# Substitutions in an antibody Fv against ZapC

The surface this antibody Fv covers on the cell division protein ZapC, from Paraglaciecola, is mostly helical, with contributions from nearby strands and loops. It mixes aliphatic and aromatic side chains with several acidic ones.

Target sequence: MSDWYWFSENRQLMLSMGEEWQCTTAYGQQQIIDLPKSQQLFNLSDMECYLLLAEHLVASGGQFSDAQLTHILINATAATMFHKPVSPKSWFLDEIESFGFHHRLARVVNKFNTGVVLVLTDEHNLATCMLISSKLQLNENKFLRQFDLIKLAKNRLEPLLAETSSQLTA

Starting design: VH: QVQLVQSGAEVKKPGASVKVSCKAFGYTFIFQPIHWVRQAPGQGLEWVGWIVPKIGYARYAQKFQGRVTMTRDTSISTAYMELSRLRSDDTAVYYCARGNPFFLNDPGPYWGQGTMVTVSS VL: DIQMTQSPSSVSASVGDRVTIACQASQSISSSLNWYQQRPGKAPQLLIYKASRLQSGVPSRFSGSGSGTDFTLTINSLQPEDFATYYCQQNNLLPPTFGGGTKLEIK

Folding the sequences together gives this model.
């Protein structure tokens, strides 16, 4: 069906997946470069981004529910295609000795907690990541919510292996 | 209108391989996952795997891992399922189904007519 | 893998009757459940998706309900074309899995 399109409602970016189906993304007017003024077709580039990320999530061996997959993929596509650039914030997270990511998934850690991120873009020594776990405390007063973006030096990313990935879905 | 047309019935001996085709009409083939589901005579439905045609990525049910290969030819909008080292309990009707990229685990509403594969000595 | 258990395995009913078919998942699948109708010699046809949503072109005498682990398909006022086998199928986790089927026969 070619009726898939982005739109805005109450200054939030939305995706329609048919007349009865829609998803509210985590991103509003403050995060998005150009919030759609009318219906904007979910185009070839959006679909290619979505399917590439879907391949990574499925290949990771993680046990994602239908709802988790759809929600993660829609938000990750929206972030990749529409989100304003973010500045690096590596100092909130511990350095990792054997750093990297596996199927674009990584664990991040500090003295408060751990989180799981999906790598959206990879630029030399930096990665723009989307939080897919529910919350990440950055310090005593700051935290990220699910789907918030954070740009990190790659040495803050700990690769997730298949068995570990299956424990992220909550 | 969306239609999936499968290749004709096959009779094979144990140890052989079979390759079933599924040609798509009426939609943009490369973005929609194709699921394969089989049904032994008088039995229920069993998922075999799926493939995303654009990227060629396939995932298989554990039972078939190592014996099944799913491929596609995007130039003719056709998906393929090849099952090797056939046994008599592989006798079944094999269906392809068009999924939805937003519901990757869901075979969806559009199914091919089925291809009977009979494995006998 | 998530096990799907259907009951009953068969039902005899008359045209005009109300029939209820049950499906139970071995763990929560939220509302990620499909119901299919399969007539002899034909491919399955989707009736209900997301536990309760009617597929386009399906008569309103079909309805689905439930969430979590317990689901039902209800057919109000059976018609002659409704005599078929019905399958539930979860799509919450890979692999998608099907119930064993319920054969609805004319009494």
């Amino acid at each position: 069906m070619s009726d898939w399109y982005w739109f805005s409602e109450n200054r939030q970016l939305m995706l329609s997946m048919g007349e009865e189906w829609q998803c509210t993304t985590a991103y509003g007017q403050q995060q998005i470069i150009d919030l759609p003024k009318s219906q904007q077709l979910f185009n070839l580039s959006d679909m290619e981004c979505y399917l590439l990320l879907a391949e990574h999530l499925v290949a990771s061996g993680g046990q994602f529910s239908d709802a988790q997959l759809t929600h993660i993929l829609i938000n990750a596509t929206a972030a990749t295609m529409f989100h304003k650039p973010v500045s690096p914030k590596s100092w909130f997270l511990d350095e990792i000795e054997s750093f990297g990511f596996h199927h674009r998934l990584a664990r991040v850690v500090n003295k408060f907690n751990t989180g799981v991120v999906l790598v959206l873009t990879d630029e030399h020594n930096l990665a723009t990541c989307m939080l897919i776990s529910s919350k990440l405390q950055l310090n005593e007063n700051k935290f990220l919510r699910q789907f918030d973006l954070i740009k990190l030096a790659k040495n803050r990313l700990e690769p997730l292996l298949a068995e570990t990935s299956s424990q992220l879905t909550a | 209108q969306v239609q999936l047309v499968q290749s004709g019935a096959e009779v094979k001996k144990p140890g052989a391989s079979v390759k079933v085709s599924c040609k798509a009409f009426g939609y943009t083939f490369i973005f929609q996952p194709i699921h394969w589901v089989r049904q032994a005579p008088g039995q229920g439905l069993e998922w075999v795997g799926w493939i995303v045609p654009k990227i060629g990525y396939a995932r298989y049910a554990q039972k078939f891992q190592g014996r099944v290969t799913m491929t596609r030819d995007t130039s003719i909008s056709t998906a393929y399922m090849e099952l090797s080292r056939l046994r008599s309990d592989d006798t079944a009707v094999y269906y392809c189904a068009r999924g939805n990229p937003f519901f990757l685990n869901d075979p969806g509403p559009y199914w091919g007519q089925g291809t009977m594969v009979t494995v006998s000595s | 893998d998530i096990q799907m258990t259907q009951s009953p395995s068969s039902v005899s009913a008359s045209v005009g009757d109300r029939v209820t078919i049950a499906c139970q998942a071995s763990q929560s699948i939220s509302s990620s459940l499909n119901w299919y109708q399969q007539r002899p010699g034909k491919a399955p046809q989707l009736l209900i998706y997301k536990a309760s949503r009617l597929q386009s072109g399906v008569p309103s005498r079909f309805s689905g309900s439930g969430s979590g682990t317990d689901f039902t398909l209800t057919i109000n006022s059976l018609q002659p074309e409704d005599f078929a086998t019905y399958y539930c199928q979860q799509n919450n986790l890979l692999p998608p899995t099907f119930g064993g089927g319920t054969k609805l026969e004319i009494k």

The structures here are predictions, and the binding changes come from a computational model assessing them, so neither is measured. Numbering is sequential along each chain and follows no antibody scheme. Each step modifies the running best, which is initially the starting design.

## Step 1: heavy-chain F102Y

This adds a hydroxyl to Phe102 in CDR-H3, whose contacts are unknown because the starting design cannot be placed reliably on the target. If F102Y goes ahead, the running best is predicted to remain the better binder. The variant's placement is also uncertain, so no contact explains the loss.

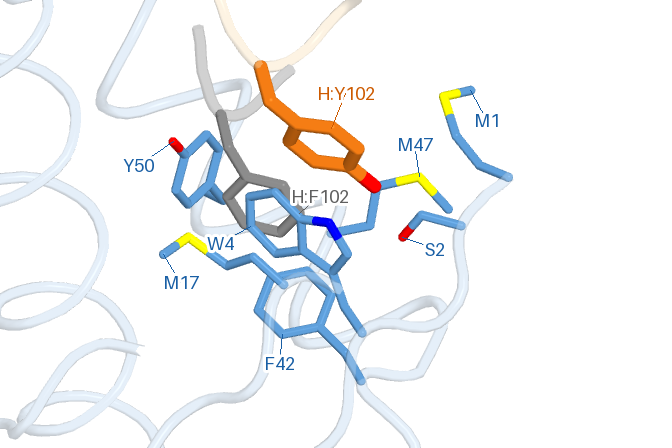
Heavy-chain F102Y, with the old side chain in gray, the new one in orange and target residues, including Trp4, Phe42 and Tyr50, in blue. These views use one predicted model apiece and draw its polar contacts as dashes; a bond that most other predictions lack is treated as absent in the text.

## Step 2: heavy-chain F102D and N105H

In CDR-H3, Phe102 becomes aspartate and Asn105 becomes histidine, with no known partners for either original residue. The pair is expected to lower affinity for the target. No dependable pose emerges. Trading a ring for a charge may be costly, but the two effects cannot be separated.

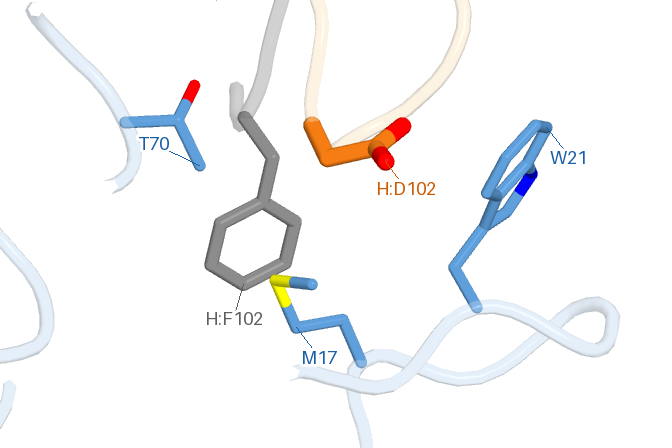
Heavy-chain F102D near target Met17, Trp21 and Thr70, with the old binder overlaid on the new pose.

## Step 3: heavy-chain P101S and F103S

Serines replace Pro101 and Phe103 in CDR-H3, where contacts are still undefined. Once both substitutions are made, the binder is predicted to grip more loosely than the running best does. The pose stays unresolved, and lost rigidity or lost nonpolar surface could be responsible.

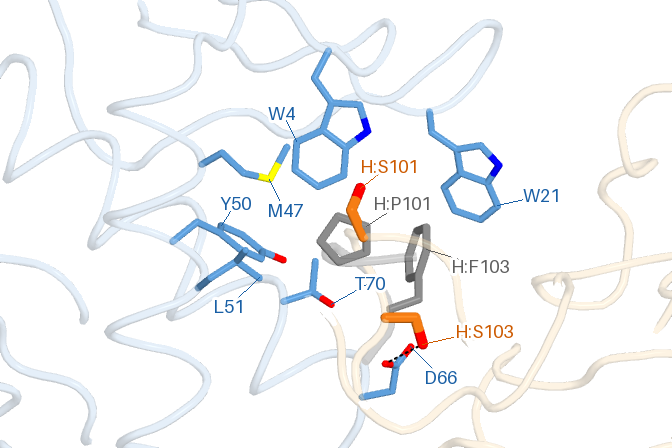
Heavy-chain P101S and F103S, with target Trp4, Trp21, Tyr50 and Asp66.

## Step 4: heavy-chain F102W

Phe102 in CDR-H3 takes a larger aromatic ring. With F102W in place, the running best is expected to be the stronger binder of the two. There are no trustworthy contacts to inspect, but the result suggests that aromatic character alone is not enough here.

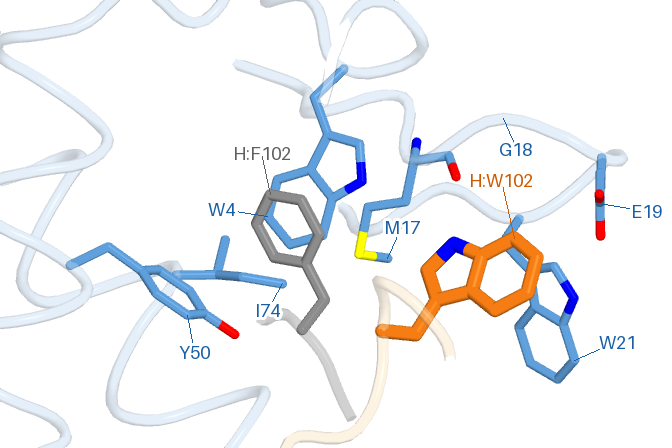
Heavy-chain F102W, with target Trp4, Met17, Trp21 and Tyr50.

## Step 5: heavy-chain P101S

Pro101 in CDR-H3 becomes serine, this time alone. P101S is expected to reduce affinity for ZapC. The binding geometry remains uncertain, though proline restricts the backbone and serine may leave the loop less well organized.

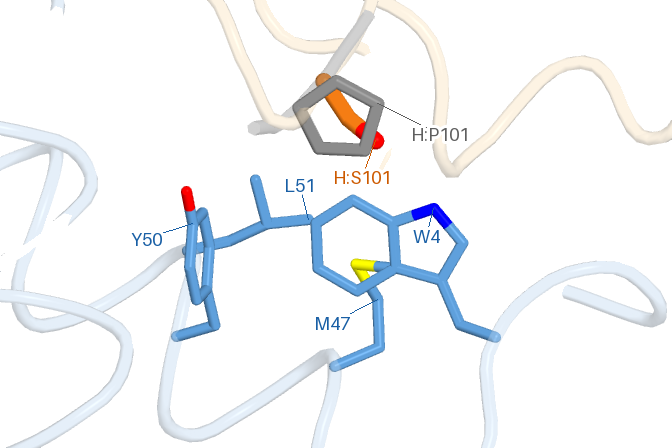
Heavy-chain P101S, with target Trp4, Met47, Tyr50 and Leu51.

## Step 6: heavy-chain N100S and P101S

The CDR-H3 neighbors Asn100 and Pro101, neither with established contacts, both become serine. The resulting binder is modelled as holding the target less tightly than the running best. It has no reliable pose either, and shortening residue 100 apparently fails to make up for losing the proline.

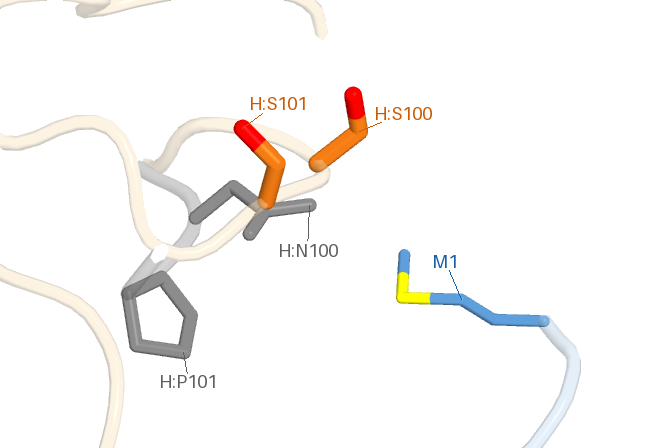
Heavy-chain N100S and P101S with target Met1, the old binder being overlaid on the new pose.

## Step 7: heavy-chain F103S and L104P

Further along CDR-H3, Phe103 becomes serine and Leu104 becomes proline. If these go ahead, the running best is predicted to keep its advantage. No contacts can be assigned before or after. The pair removes hydrophobic bulk and a backbone NH, and either loss might matter.

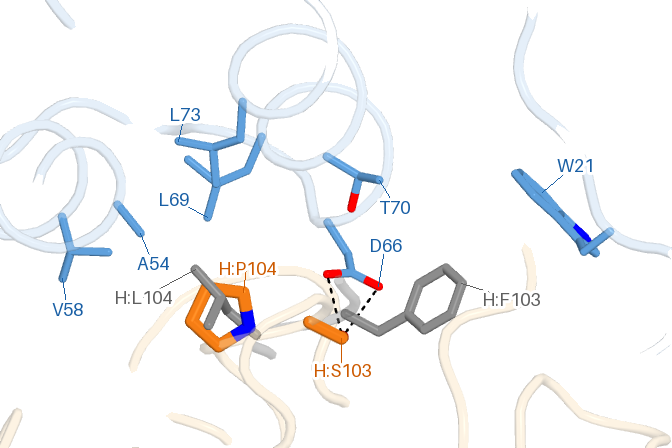
Heavy-chain F103S and L104P, with target Trp21, Asp66, Leu69 and Thr70.

## Step 8: light-chain K50V

Lys50 in CDR-L2, whose partners are likewise undetermined, becomes a short, branched valine. K50V is expected to weaken binding. Lysine's charge or reach may be useful, but without a settled pose the structure cannot say which.

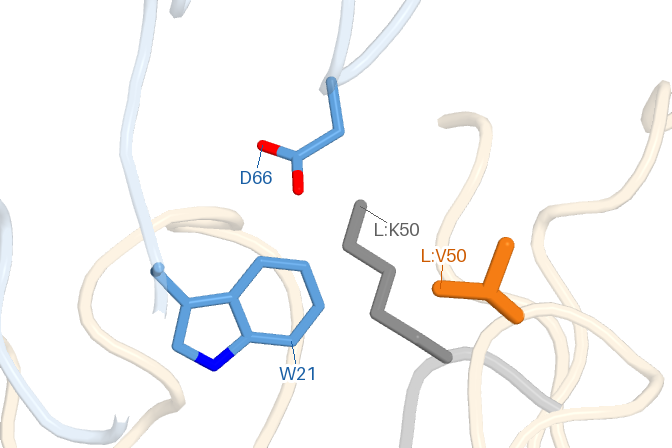
Light-chain K50V, with target Trp21 and Asp66.

## Step 9: heavy-chain F103N and light-chain N91Y

Phe103 in CDR-H3 loses its ring while Asn91 in CDR-L3 gains one. Once both changes are made, the predicted grip is looser than that of the running best. Neither design is placed well enough to show why, and the starting design is still the one carried forward.

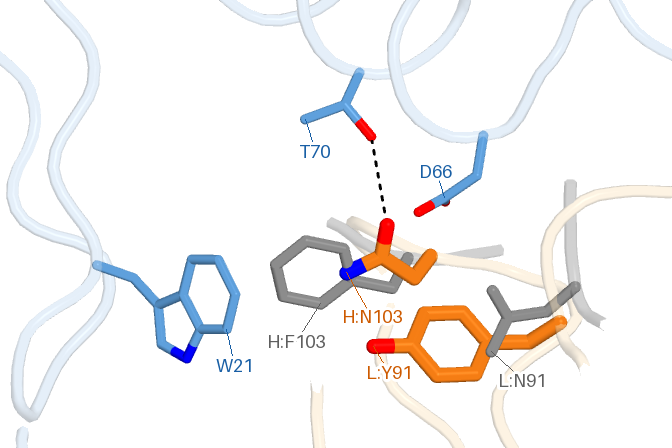
Heavy-chain F103N and light-chain N91Y, with target Trp21, Asp66 and Thr70.

## Step 10: heavy-chain N105F

Asn105 in CDR-H3, a small polar residue with no assignable contacts, becomes phenylalanine. If N105F goes ahead, the running best is predicted to be outperformed, so the substitution is kept.

The complex now has a well-defined pose, in which Phe105 rests against target Asp66 and Leu69. The ring probably gives the leucine a nonpolar partner that asparagine could not, helping to seat the loop on this helix.

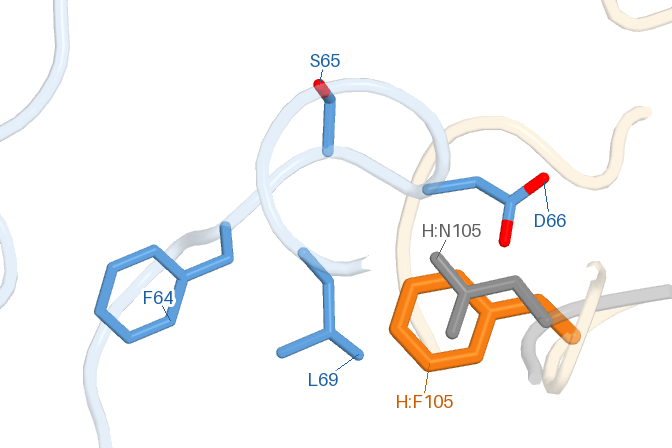
Heavy-chain N105F, with target Phe64, Ser65, Asp66 and Leu69.

## Step 11: heavy-chain F102H

Histidine replaces Phe102, which in the running best sits among target Trp4, Leu15, Met17, Phe42 and Tyr50 and makes a backbone hydrogen bond to target Thr70. F102H is expected to lower affinity sharply and is not kept.

The pose becomes uncertain again. Histidine is probably too polar for this hydrophobic pocket. The same picture would account for the earlier variants, since tyrosine adds a hydroxyl, aspartate a charge and tryptophan extra bulk.

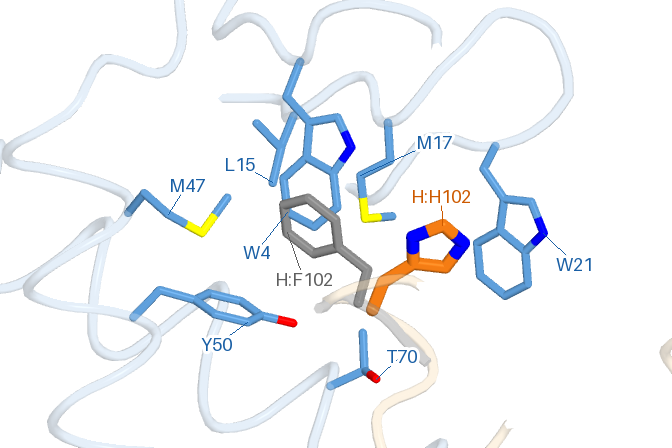
Heavy-chain F102H, with target Trp4, Leu15, Met17 and Tyr50.

## Step 12: heavy-chain F31M and F103Q

Methionine replaces Phe31 in CDR-H1, which lies on target Leu44, Met47 and Leu51. Glutamine replaces Phe103 in CDR-H3, which contacts target Trp21 and Asp66. With both made, the binder is predicted to hold on more loosely than the running best, and the pair is dropped.

The variant cannot be positioned with confidence. Both substitutions exchange a rigid ring for a flexible chain beside nonpolar target residues, so either could contribute.

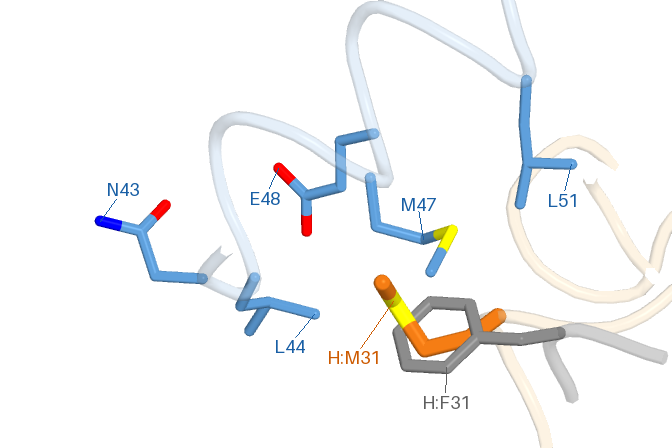
Heavy-chain F31M, with target Leu44, Met47 and Leu51.

## Step 13: heavy-chain V52I

Val52 in CDR-H2 only grazes target Leu51, and isoleucine extends it by one carbon. If V52I goes ahead, the running best is predicted to be outperformed by a wide margin, and this variant takes its place.

Ile52 now packs against Leu51, probably closing a small gap while keeping valine's branched shape. A salt bridge between light-chain Lys50 and target Asp66 disappears, which suggests that this charge pair is dispensable.

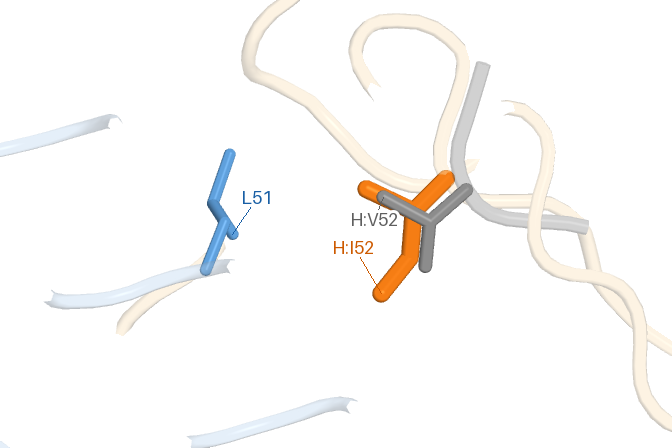
Heavy-chain V52I, with target Leu51.

## Step 14: heavy-chain F103V

Valine replaces Phe103 in CDR-H3, which now leans on target Trp21. F103V is expected to cost a great deal of affinity, so phenylalanine stays.

The variant has no reliable pose. Valine is hydrophobic too, so the likely requirement is a ring broad enough to reach and cover the tryptophan. That fits the losses with serine, asparagine and glutamine here, although each came with another substitution.

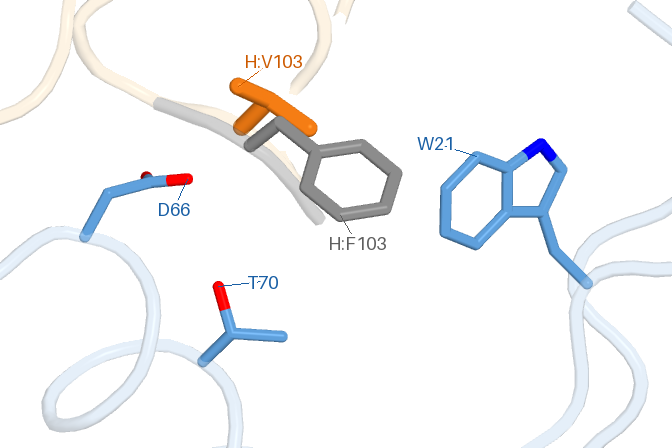
Heavy-chain F103V, with target Trp21, Asp66 and Thr70.

## Step 15: heavy-chain Q32H and I55S

Gln32 in CDR-H1, which just brushes target Trp4, becomes histidine. Ile55 in CDR-H2, which lies against target Glu55, becomes serine. Once both are made, the binder is predicted to grip more tightly than the running best, and both are carried forward.

His32 packs against Trp4, Ser55 hydrogen-bonds to Glu55, and heavy-chain Arg59 gains contact with target Val58. A flat ring plausibly suits the tryptophan, and a hydroxyl suits a carboxylate better than a hydrocarbon does. Neither substitution is tested alone, so the credit belongs to the pair.

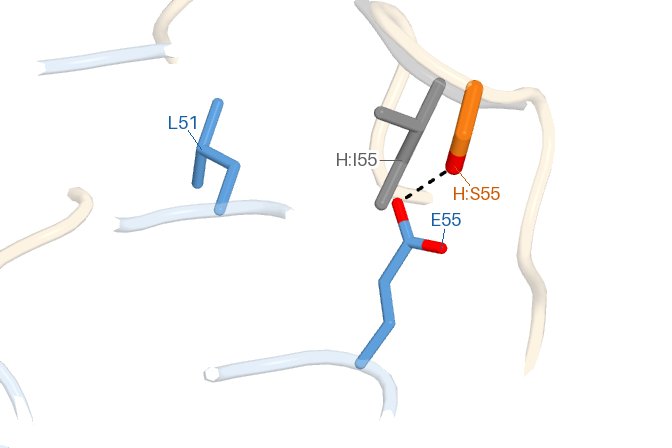
Heavy-chain I55S, with target Leu51 and Glu55.

## Step 16: heavy-chain P101W and light-chain L94Y

Tryptophan replaces Pro101 in CDR-H3, which touches target Trp4 and Met47 and makes a backbone hydrogen bond to target Tyr50. Tyrosine replaces Leu94 in CDR-L3, which hardly reaches target Val58. Together they are expected to lower affinity greatly and are not kept.

Trp101 contacts target Ser2, Trp4, Phe42, Met47 and Tyr50 but lacks the hydrogen bond, while Tyr94 only skims target Gln63. Heavy-chain Phe31 gains packing with target Glu48 and Leu51, as does heavy-chain Ile52 with target Glu55. However, heavy-chain His32, Tyr57 and Phe102 lose their packing with target Trp4, Val58 and Leu15, respectively. The added bulk may shift the binder out of a better fit, though neither substitution can be blamed alone.

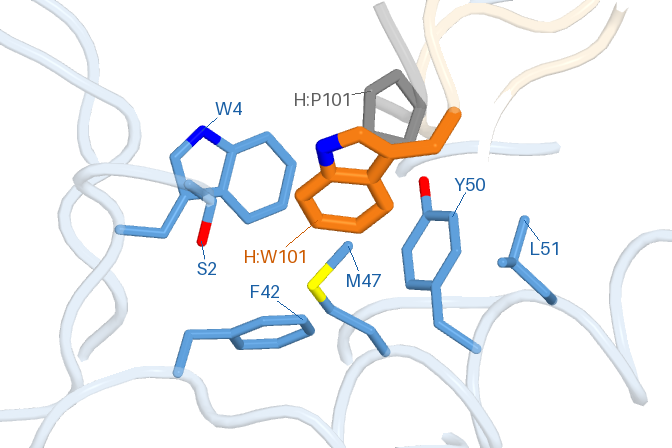
Heavy-chain P101W, with target Trp4, Phe42, Met47 and Tyr50.

## Step 17: heavy-chain R59Y and light-chain L93Y

Tyrosines replace Arg59 in CDR-H2, which rests on target Val58 and hydrogen-bonds to its backbone, and Leu93 in CDR-L3, which contacts target Ser65. The pair is expected to leave affinity about the same, so the running best is unchanged.

Tyr59 keeps the Val58 packing without the hydrogen bond, and Tyr93 covers target Phe64 as well as Ser65. Target Asp66 regains its salt bridge with light-chain Lys50 but loses its hydrogen bond with the backbone of heavy-chain Leu104. These gains and losses may roughly cancel.

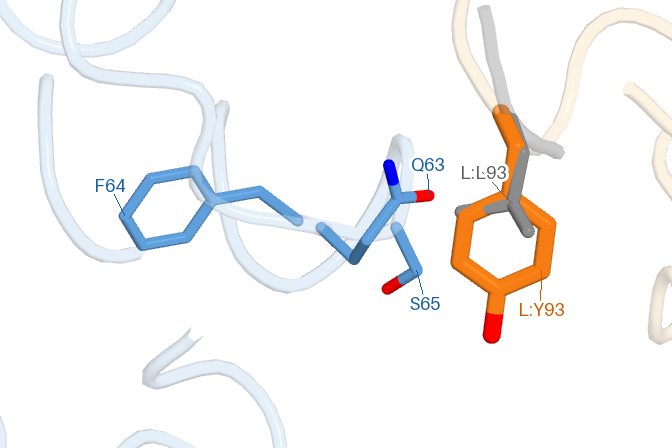
Light-chain L93Y, with target Gln63, Phe64 and Ser65.

## The overall best design

The best of the series is the step 15 variant, with heavy-chain Q32H, V52I, I55S and N105F and an unchanged light chain. It is predicted to bind far better than the starting design, and its interface is modelled with confidence.

Final sequence: VH: QVQLVQSGAEVKKPGASVKVSCKAFGYTFIFHPIHWVRQAPGQGLEWVGWIIPKSGYARYAQKFQGRVTMTRDTSISTAYMELSRLRSDDTAVYYCARGNPFFLFDPGPYWGQGTMVTVSS VL: DIQMTQSPSSVSASVGDRVTIACQASQSISSSLNWYQQRPGKAPQLLIYKASRLQSGVPSRFSGSGSGTDFTLTINSLQPEDFATYYCQQNNLLPPTFGGGTKLEIK

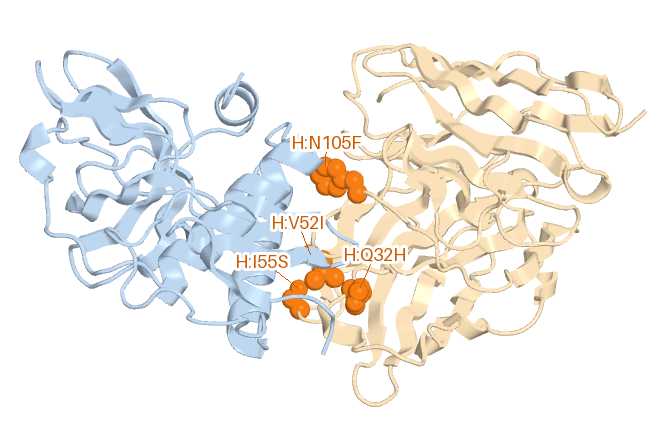
The whole final complex, with the target in pale blue, the binder in pale orange and the side chains that differ from the start as orange spheres.

## What this target wants from a binder

The predictions favor a hydrophobic CDR-H3 at the heart of the interface. Heavy-chain Phe102 fills the pocket lined by target Trp4, Leu15, Met17, Phe42, Tyr50 and Ile74, with compact Pro101 beside it. Heavy-chain Phe103 meets target Trp21, as do light-chain Tyr49, Lys50 and Arg53. Heavy-chain Leu104 and Phe105 cover target Leu69 while their backbones hydrogen-bond to target Asp66.

Around that core, the modelled heavy chain does best with isoleucine at 52 against target Leu51, and with histidine at 32 and serine at 55 taken together, facing target Trp4 and Glu55. Heavy-chain Phe31 covers target Leu44 and Met47, heavy-chain Lys54 pairs with target Glu48, and heavy-chain Trp50, Tyr57 and Arg59 surround target Val58.

The predictions argue against a more polar or larger residue at heavy-chain 102, a smaller one at 103, serine at 101, and valine at light-chain 50. They also give no reward for the paired large aromatics at heavy-chain 101 and light-chain 94, or at heavy-chain 59 and light-chain 93. They favor side chains sized to the patch they face, with the backbone hydrogen bonds of CDR-H3 left intact.